# Substitutions in a minibinder against CwlJ

The target is the cell wall hydrolase CwlJ from Bacillus subtilis.

Target sequence: MAVVRATSADVDLMARLLRAEAEGEGKQGMLLVGNVGINRLRANCSDFKGLRTIRQMIYQPHAFEAVTHGYFYQRARDSERALARRSINGERRWPAKFSLWYFRPQGDCPAQWYNQPFVARFKSHCFYQPTAETCENVYNTF

Starting binder sequence: SEEELEKLEEERFEFMDELSDILFKKYFKLSKKNPKKAEKFLEAQNKMLEKIHEAFEKVLKEFR

Folding the sequences together gives this model.
């Protein structure tokens, strides 16, 4: 059952995001990216206040570099659409379970990202969750 | 086998999720009473979870 409103076009858009951001991280890495995106949309706090749709979440300025590159605009596979549906249905996975940010560093993951605590690394990505002061909703909406 | 490895990977993530739920409940409760102590607890629990995940990764590599 979907935890956010999603059209078939939204599923396709999400699938392209997962592929472009994390295809090289495998199925698990793509599910983690999807989890962060859905957290941003559902938590509606911090940098992500006011997001209402999957499209807004994906195209939010500076949220995902992938949307600036041609690879994002290529069609995703059925397998990536299936992963997008799992994320849209509210599937969560550590270390993205309560995370709102991730990025790919050149070295070790920093202990904080703009004063927000580090959760863990998965392959090339470092995941960061908010303090309860910054965003209580990510802990309450799930 | 390939199926056994995938099942073991899914079970590992399920275990990590269950453990993080337990630790999050403690973190969230503490954050209402003592935010500074809660932040230290969160940092420590995340380090522990990462070590557990790394241990699983070592085992899975040898199984492959």
């Amino acid at each position: 059952m979907a935890v956010v409103r999603a059209t078939s076009a939204d599923v396709d858009l999400m699938a392209r995001l997962l592929r472009a951001e994390a295809e090289g991280e495998g199925k698990q890495g793509m599910l983690l990216v999807g989890n962060v995106g859905i957290n941003r949309l559902r938590a509606n706090c911090s940098d992500f206040k006011g997001l209402r749709t999957i499209r807004q979440m994906i195209y939010q300025p500076h949220a995902f570099e992938a949307v600036t590159h041609g690879y994002f605009y290529q069609r995703a596979r059925d397998s990536e659409r299936a992963l997008a549906r799992r994320s849209i249905n509210g599937e969560r996975r550590w270390p993205a379970k309560f995370s709102l940010w991730y990025f790919r560093p050149q070295g070790d993951c920093p202990a904080q990202w703009y004063n927000q605590p580090f959760v863990a690394r998965f392959k090339s990505h470092c995941f960061y969750q908010p303090t309860a002061e910054t965003c209580e909703n990510v802990y309450n909406t799930f | 086998s390939e199926e056994e490895l995938e099942k073991l990977e899914e079970e590992r993530f399920e275990f990590m999720d269950e453990l993080s739920d337990i630790l999050f409940k403690k973190y969230f409760k503490l954050s209402k009473k003592n935010p500074k102590k809660a932040e230290k607890f969160l940092e420590a629990q995340n380090k522990m979870l990462e070590k557990i995940h790394e241990a699983f990764e070592k085992v899975l590599k040898e199984f492959r």

All structures and binding outcomes here are predicted by computation, not measured.

## Design 1

Asp17Thr, in the binder's first helix, leaves computed binding about level. Aspartate only grazes the target, while threonine rests against target Arg92 and Lys97 and makes backbone hydrogen bonds with Trp94 and Lys97. Losses elsewhere, including binder Glu10's hydrogen bond to target Gln28, may cancel the gain. The starting sequence remains the baseline.

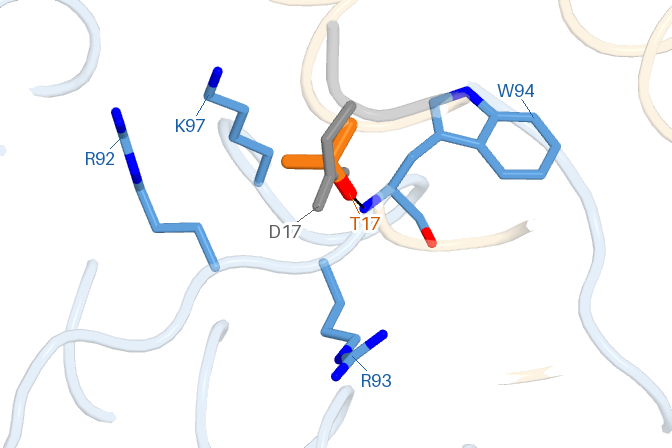
Asp17Thr, with the old side chain gray, the new one orange, and target Arg92, Arg93, Trp94 and Lys97 blue. Each close-up shows one of several predicted models, with close polar atoms joined by dashes; the text follows the consensus of the predictions, so the two can differ.

## Design 2

With Met16Phe in helix 1 and Asn46Phe in helix 2, the design scores far below the baseline. Met16 originally lies against target Trp94, and Asn46 hydrogen-bonds to target Gln129 and the Phe118 backbone. Phenylalanine cannot make those side-chain bonds, but the binder has no reliable placement, so the cause is uncertain. Both substitutions are dropped.

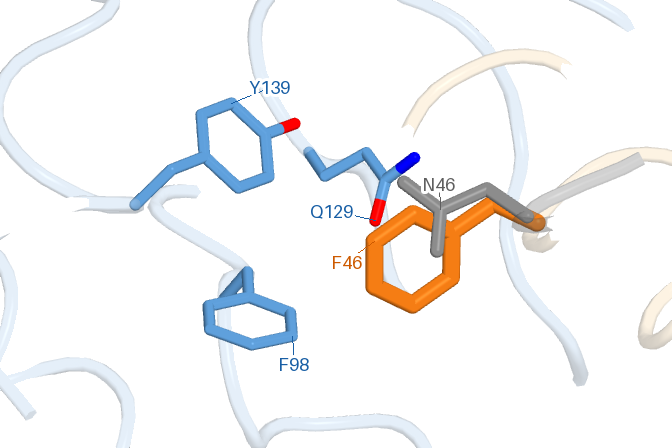
Asn46Phe with target Phe98, Gln129 and Tyr139, the old binder overlaid on the new pose.

## Design 3

Glu50Arg, in helix 2, is computed to be favorable. Glutamate touches target Ala120 and hydrogen-bonds to the Arg121 backbone. Arginine lies along target Phe118, Val119 and Ala120, bonding to the backbones of the first two. Its length and hydrogen-bond donors probably suit this stretch of exposed main chain. This becomes the baseline.

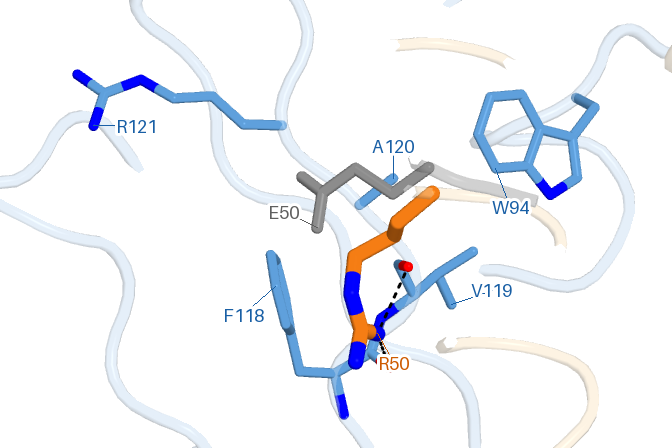
Glu50Arg beside target Phe118, Val119, Ala120 and Arg121.

## Design 4

Leu19Lys, Phe24Ile, Arg50Gln and His53Tyr together score on a par with the baseline. Gln50 gives up arginine's backbone bonds and Ile24 loses target Gln129, while Tyr53 reaches target Phe122 as well as Trp94. Binder position 19 has no lasting contact either way. Gains and losses may balance, and nothing is carried forward.

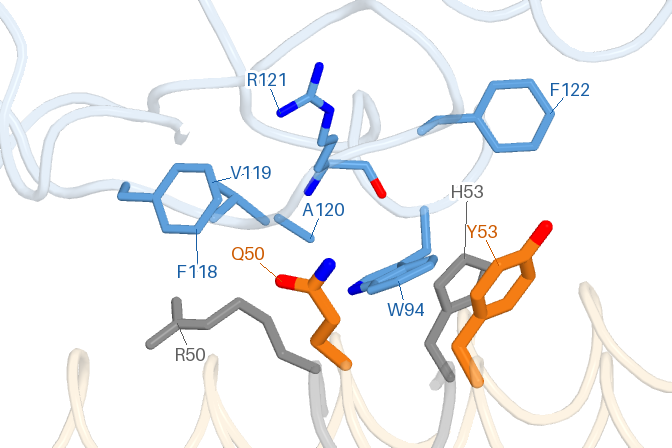
Arg50Gln and His53Tyr with target Trp94 and Phe118 through Phe122.

## Design 5

Pro35Ser, at the start of helix 2, makes little difference to predicted binding. Both residues only brush target Glu133, which suggests that little depends on this side chain. Proline stays.

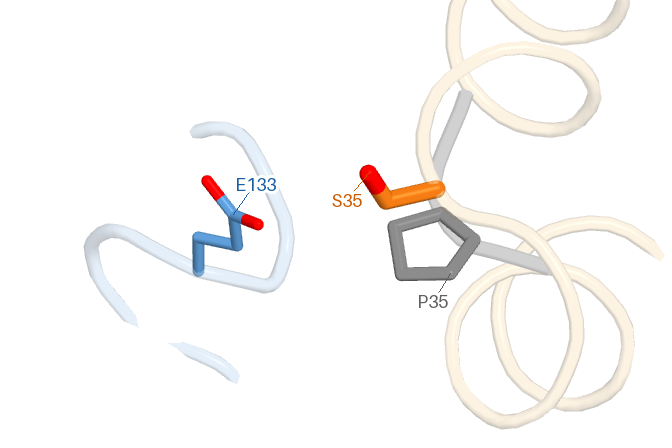
Pro35Ser near target Glu133.

## Design 6

With Arg50Gln alone, computed binding goes down. Glutamine touches target Trp94 instead of bonding to the Phe118 and Val119 backbones, perhaps for lack of reach. This suggests that the other substitutions in design 4 compensate for it. Arg50 is retained.

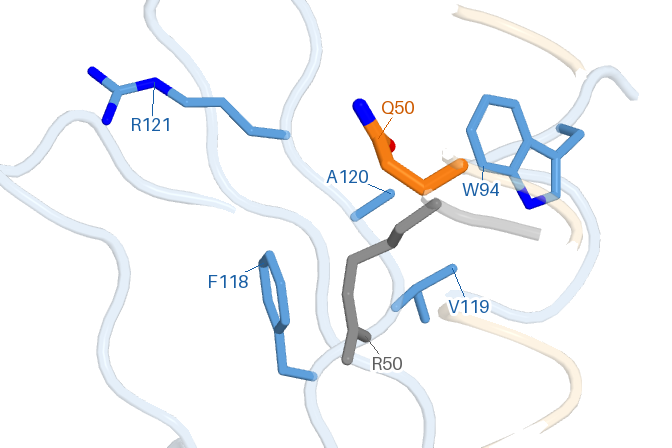
Arg50Gln with target Trp94, Phe118 and Val119.

## Design 7

The Arg50Phe design is expected to be a weaker binder. The ring keeps contact with target Ala120 but cannot hydrogen-bond to Phe118 or Val119. Bulk apparently does not replace arginine's polar tip, and the baseline stands.

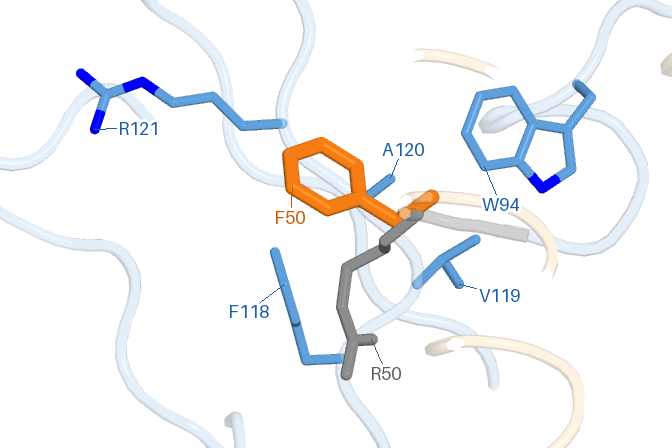
Arg50Phe beside target Phe118, Val119 and Ala120.

## Design 8

Under Phe24Ile, Asn46Trp, Leu49Phe and His53Gln, the modelled interface deteriorates sharply. In the baseline, Phe24 meets target Phe98 and Tyr139, Leu49 and His53 meet target Trp94, and Asn46 bonds to target Phe118 and Gln129. The new pose is too uncertain to interpret. A large ring at binder position 46 is again a suspect, though its effect is not isolated. None is kept.

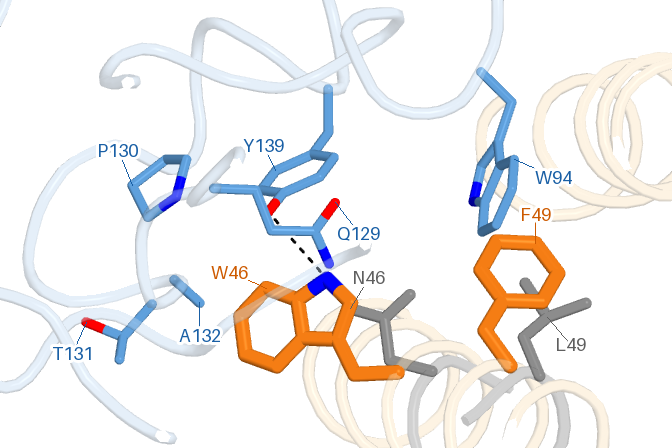
Asn46Trp and Leu49Phe with target Trp94, Gln129 and Tyr139, the old binder overlaid on the new pose.

## Design 9

Met16Thr, in helix 1, scores above the baseline. Threonine only skims target Trp94, where methionine makes fuller contact, so the local change does not explain the gain. Elsewhere, binder Asn46 trades its hydrogen bond with target Phe118 for one with Trp94, and binder Glu10 gains a salt bridge to target Arg86. The smaller residue may let the helices settle differently. Thr16 is carried forward.

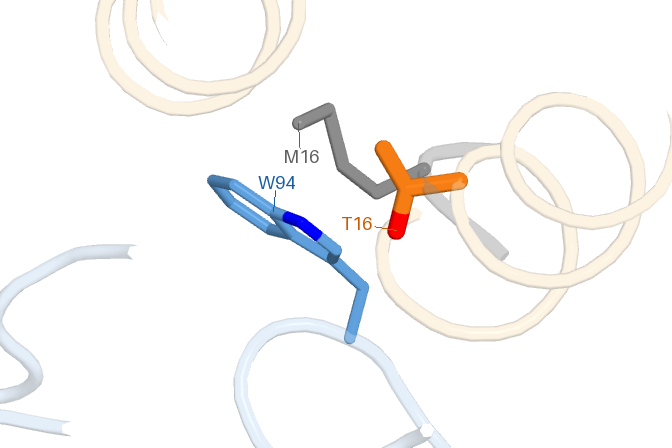
Met16Thr next to target Trp94.

## Design 10

Glu39Asn, in helix 2, is computed to be roughly neutral. It removes a negative charge near target Glu133, but asparagine makes only glancing contact there and at Thr131. Relieving the repulsion seems insufficient, and Glu39 stays.

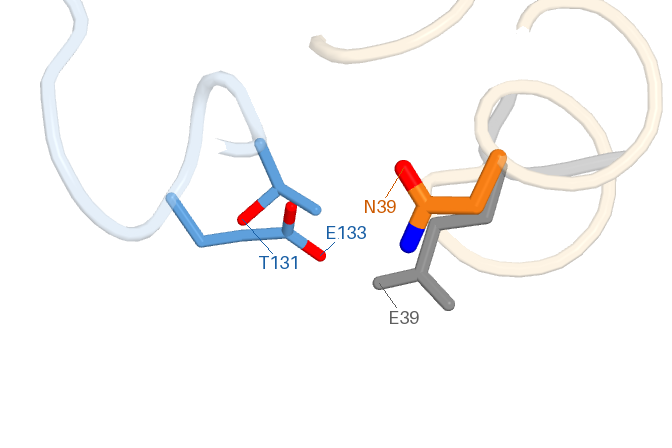
Glu39Asn near target Thr131 and Glu133.

## Design 11

After Thr16Phe, Ser31Val, Leu42His and Asn46Val, computed binding goes down steeply. Val46 still touches target Val119 but loses the hydrogen bonds to Trp94 and Gln129. His42 bonds to target Gln129 while giving up leucine's nonpolar contact with Pro117. Phe16 leans on target Trp94, and Val31 finds no steady partner. The helix 2 losses are plausible causes, but no single substitution can be blamed. The baseline holds.

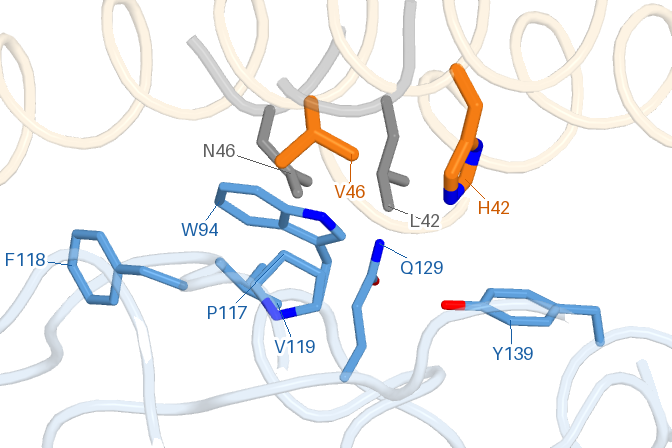
Asn46Val and Leu42His with target Trp94, Pro117, Val119 and Gln129.

## Design 12

With Asp17Tyr and His53Trp, the modelled interface improves slightly. Tyr17 exchanges a salt bridge with target Lys97 for a backbone hydrogen bond and also lies against Arg92. Trp53 keeps target Trp94, adds Pro95 and Phe122, and bonds to the Arg121 backbone. Fuller coverage of this nonpolar patch may help, although either substitution could be responsible. Both enter the baseline.

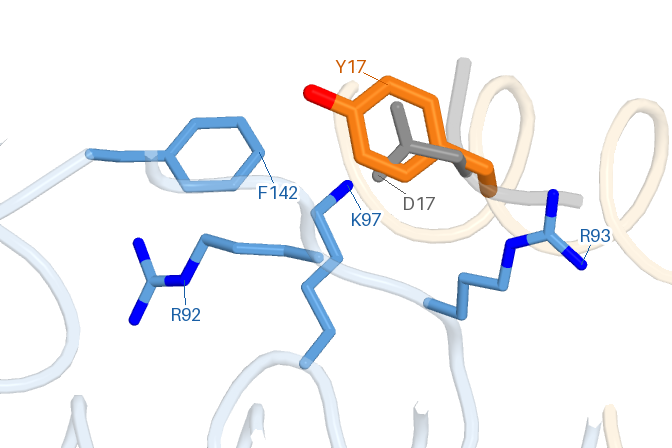
Asp17Tyr with target Arg92, Arg93 and Lys97.

## Design 13

Tyr17Thr, Phe24Ile, Asn34Asp and Trp53Phe together score slightly above the baseline. Thr17 loses target Arg92 but hydrogen-bonds to the Trp94 backbone. Ile24 sits among target Phe98, Tyr139 and Phe142, a fitting site for a hydrophobic residue. Phe53 keeps tryptophan's nonpolar contacts without its hydrogen bond, and binder loop position 34 still has no stable contact. The small gain cannot be assigned to one change, and all are adopted.

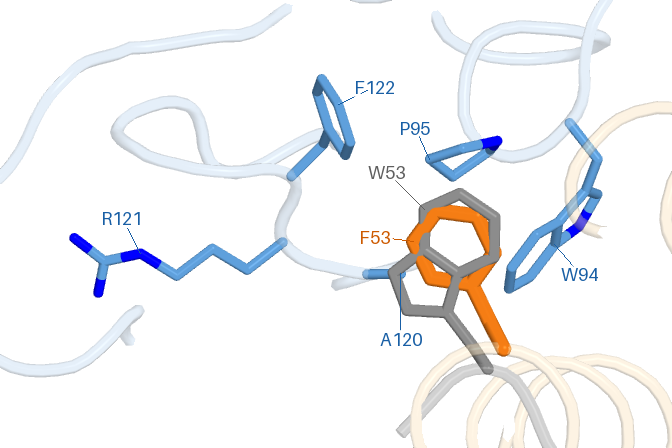
Trp53Phe with target Trp94, Pro95, Arg121 and Phe122.

## Design 14

Glu39Tyr is expected to give a stronger binder. In this baseline, glutamate hydrogen-bonds to the backbone of target Ala132. Tyrosine instead rests on target Pro117 and Thr131 and hydrogen-bonds to Gln112. Since asparagine here changes little, the gain probably comes from the ring and hydroxyl more than from removing the charge. Tyr39 is kept.

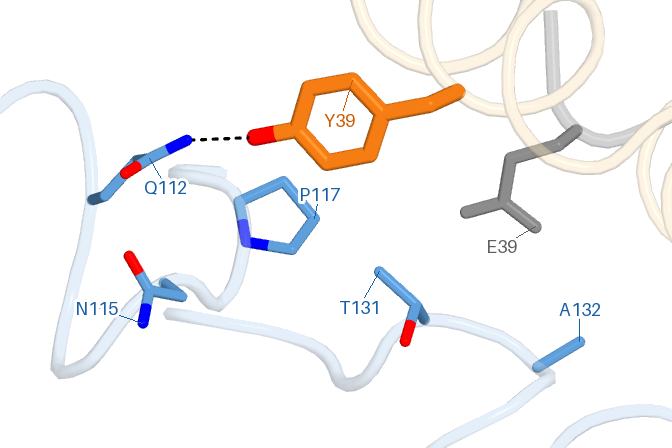
Glu39Tyr with target Gln112, Pro117, Thr131 and Ala132.

## What the predictions favor

Design 14 is the best overall and scores far above the start. It carries Met16Thr, Asp17Thr, Phe24Ile, Asn34Asp, Glu39Tyr, Glu50Arg and His53Phe.

Final binder sequence: SEEELEKLEEERFEFTTELSDILIKKYFKLSKKDPKKAYKFLEAQNKMLRKIFEAFEKVLKEFR

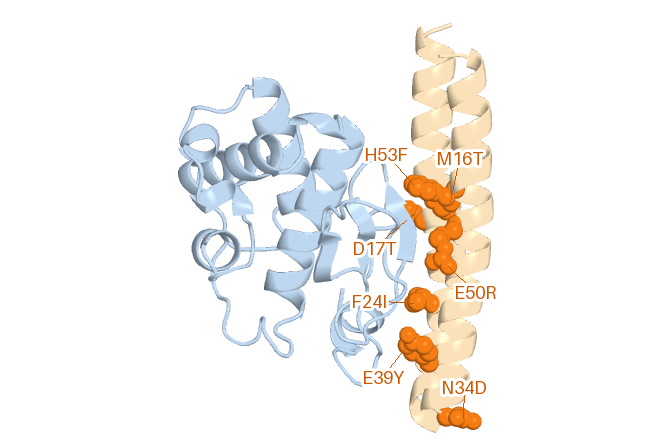
The final complex, with the target pale blue, the binder pale orange and the substituted side chains as orange spheres.

The predictions favor nonpolar coverage of the target's aromatic patches. Binder Leu49 and Phe53 cover target Trp94, with the smaller Thr16, Thr17 and Ser20 alongside, while binder Phe13 and Phe53 meet target Phe122. Binder Ile24, Tyr27 and Phe28 gather around target Tyr139. Complementary charges accompany these patches, though no substitution tests them: binder Glu6, Glu10 and Asp21 face target Lys27, Arg93 and Lys97, and binder Lys32 faces target Glu136.

The best-supported choices in the binder, each tested alone, are a small threonine at 16, a hydrogen-bonding aromatic at 39, and arginine at 50 to reach the target backbone. Glutamine or phenylalanine alone at 50 lowers predicted binding. Replacing Asn46 with a hydrophobic residue is also best avoided: every design that does so scores far below its baseline, although each carries other substitutions too.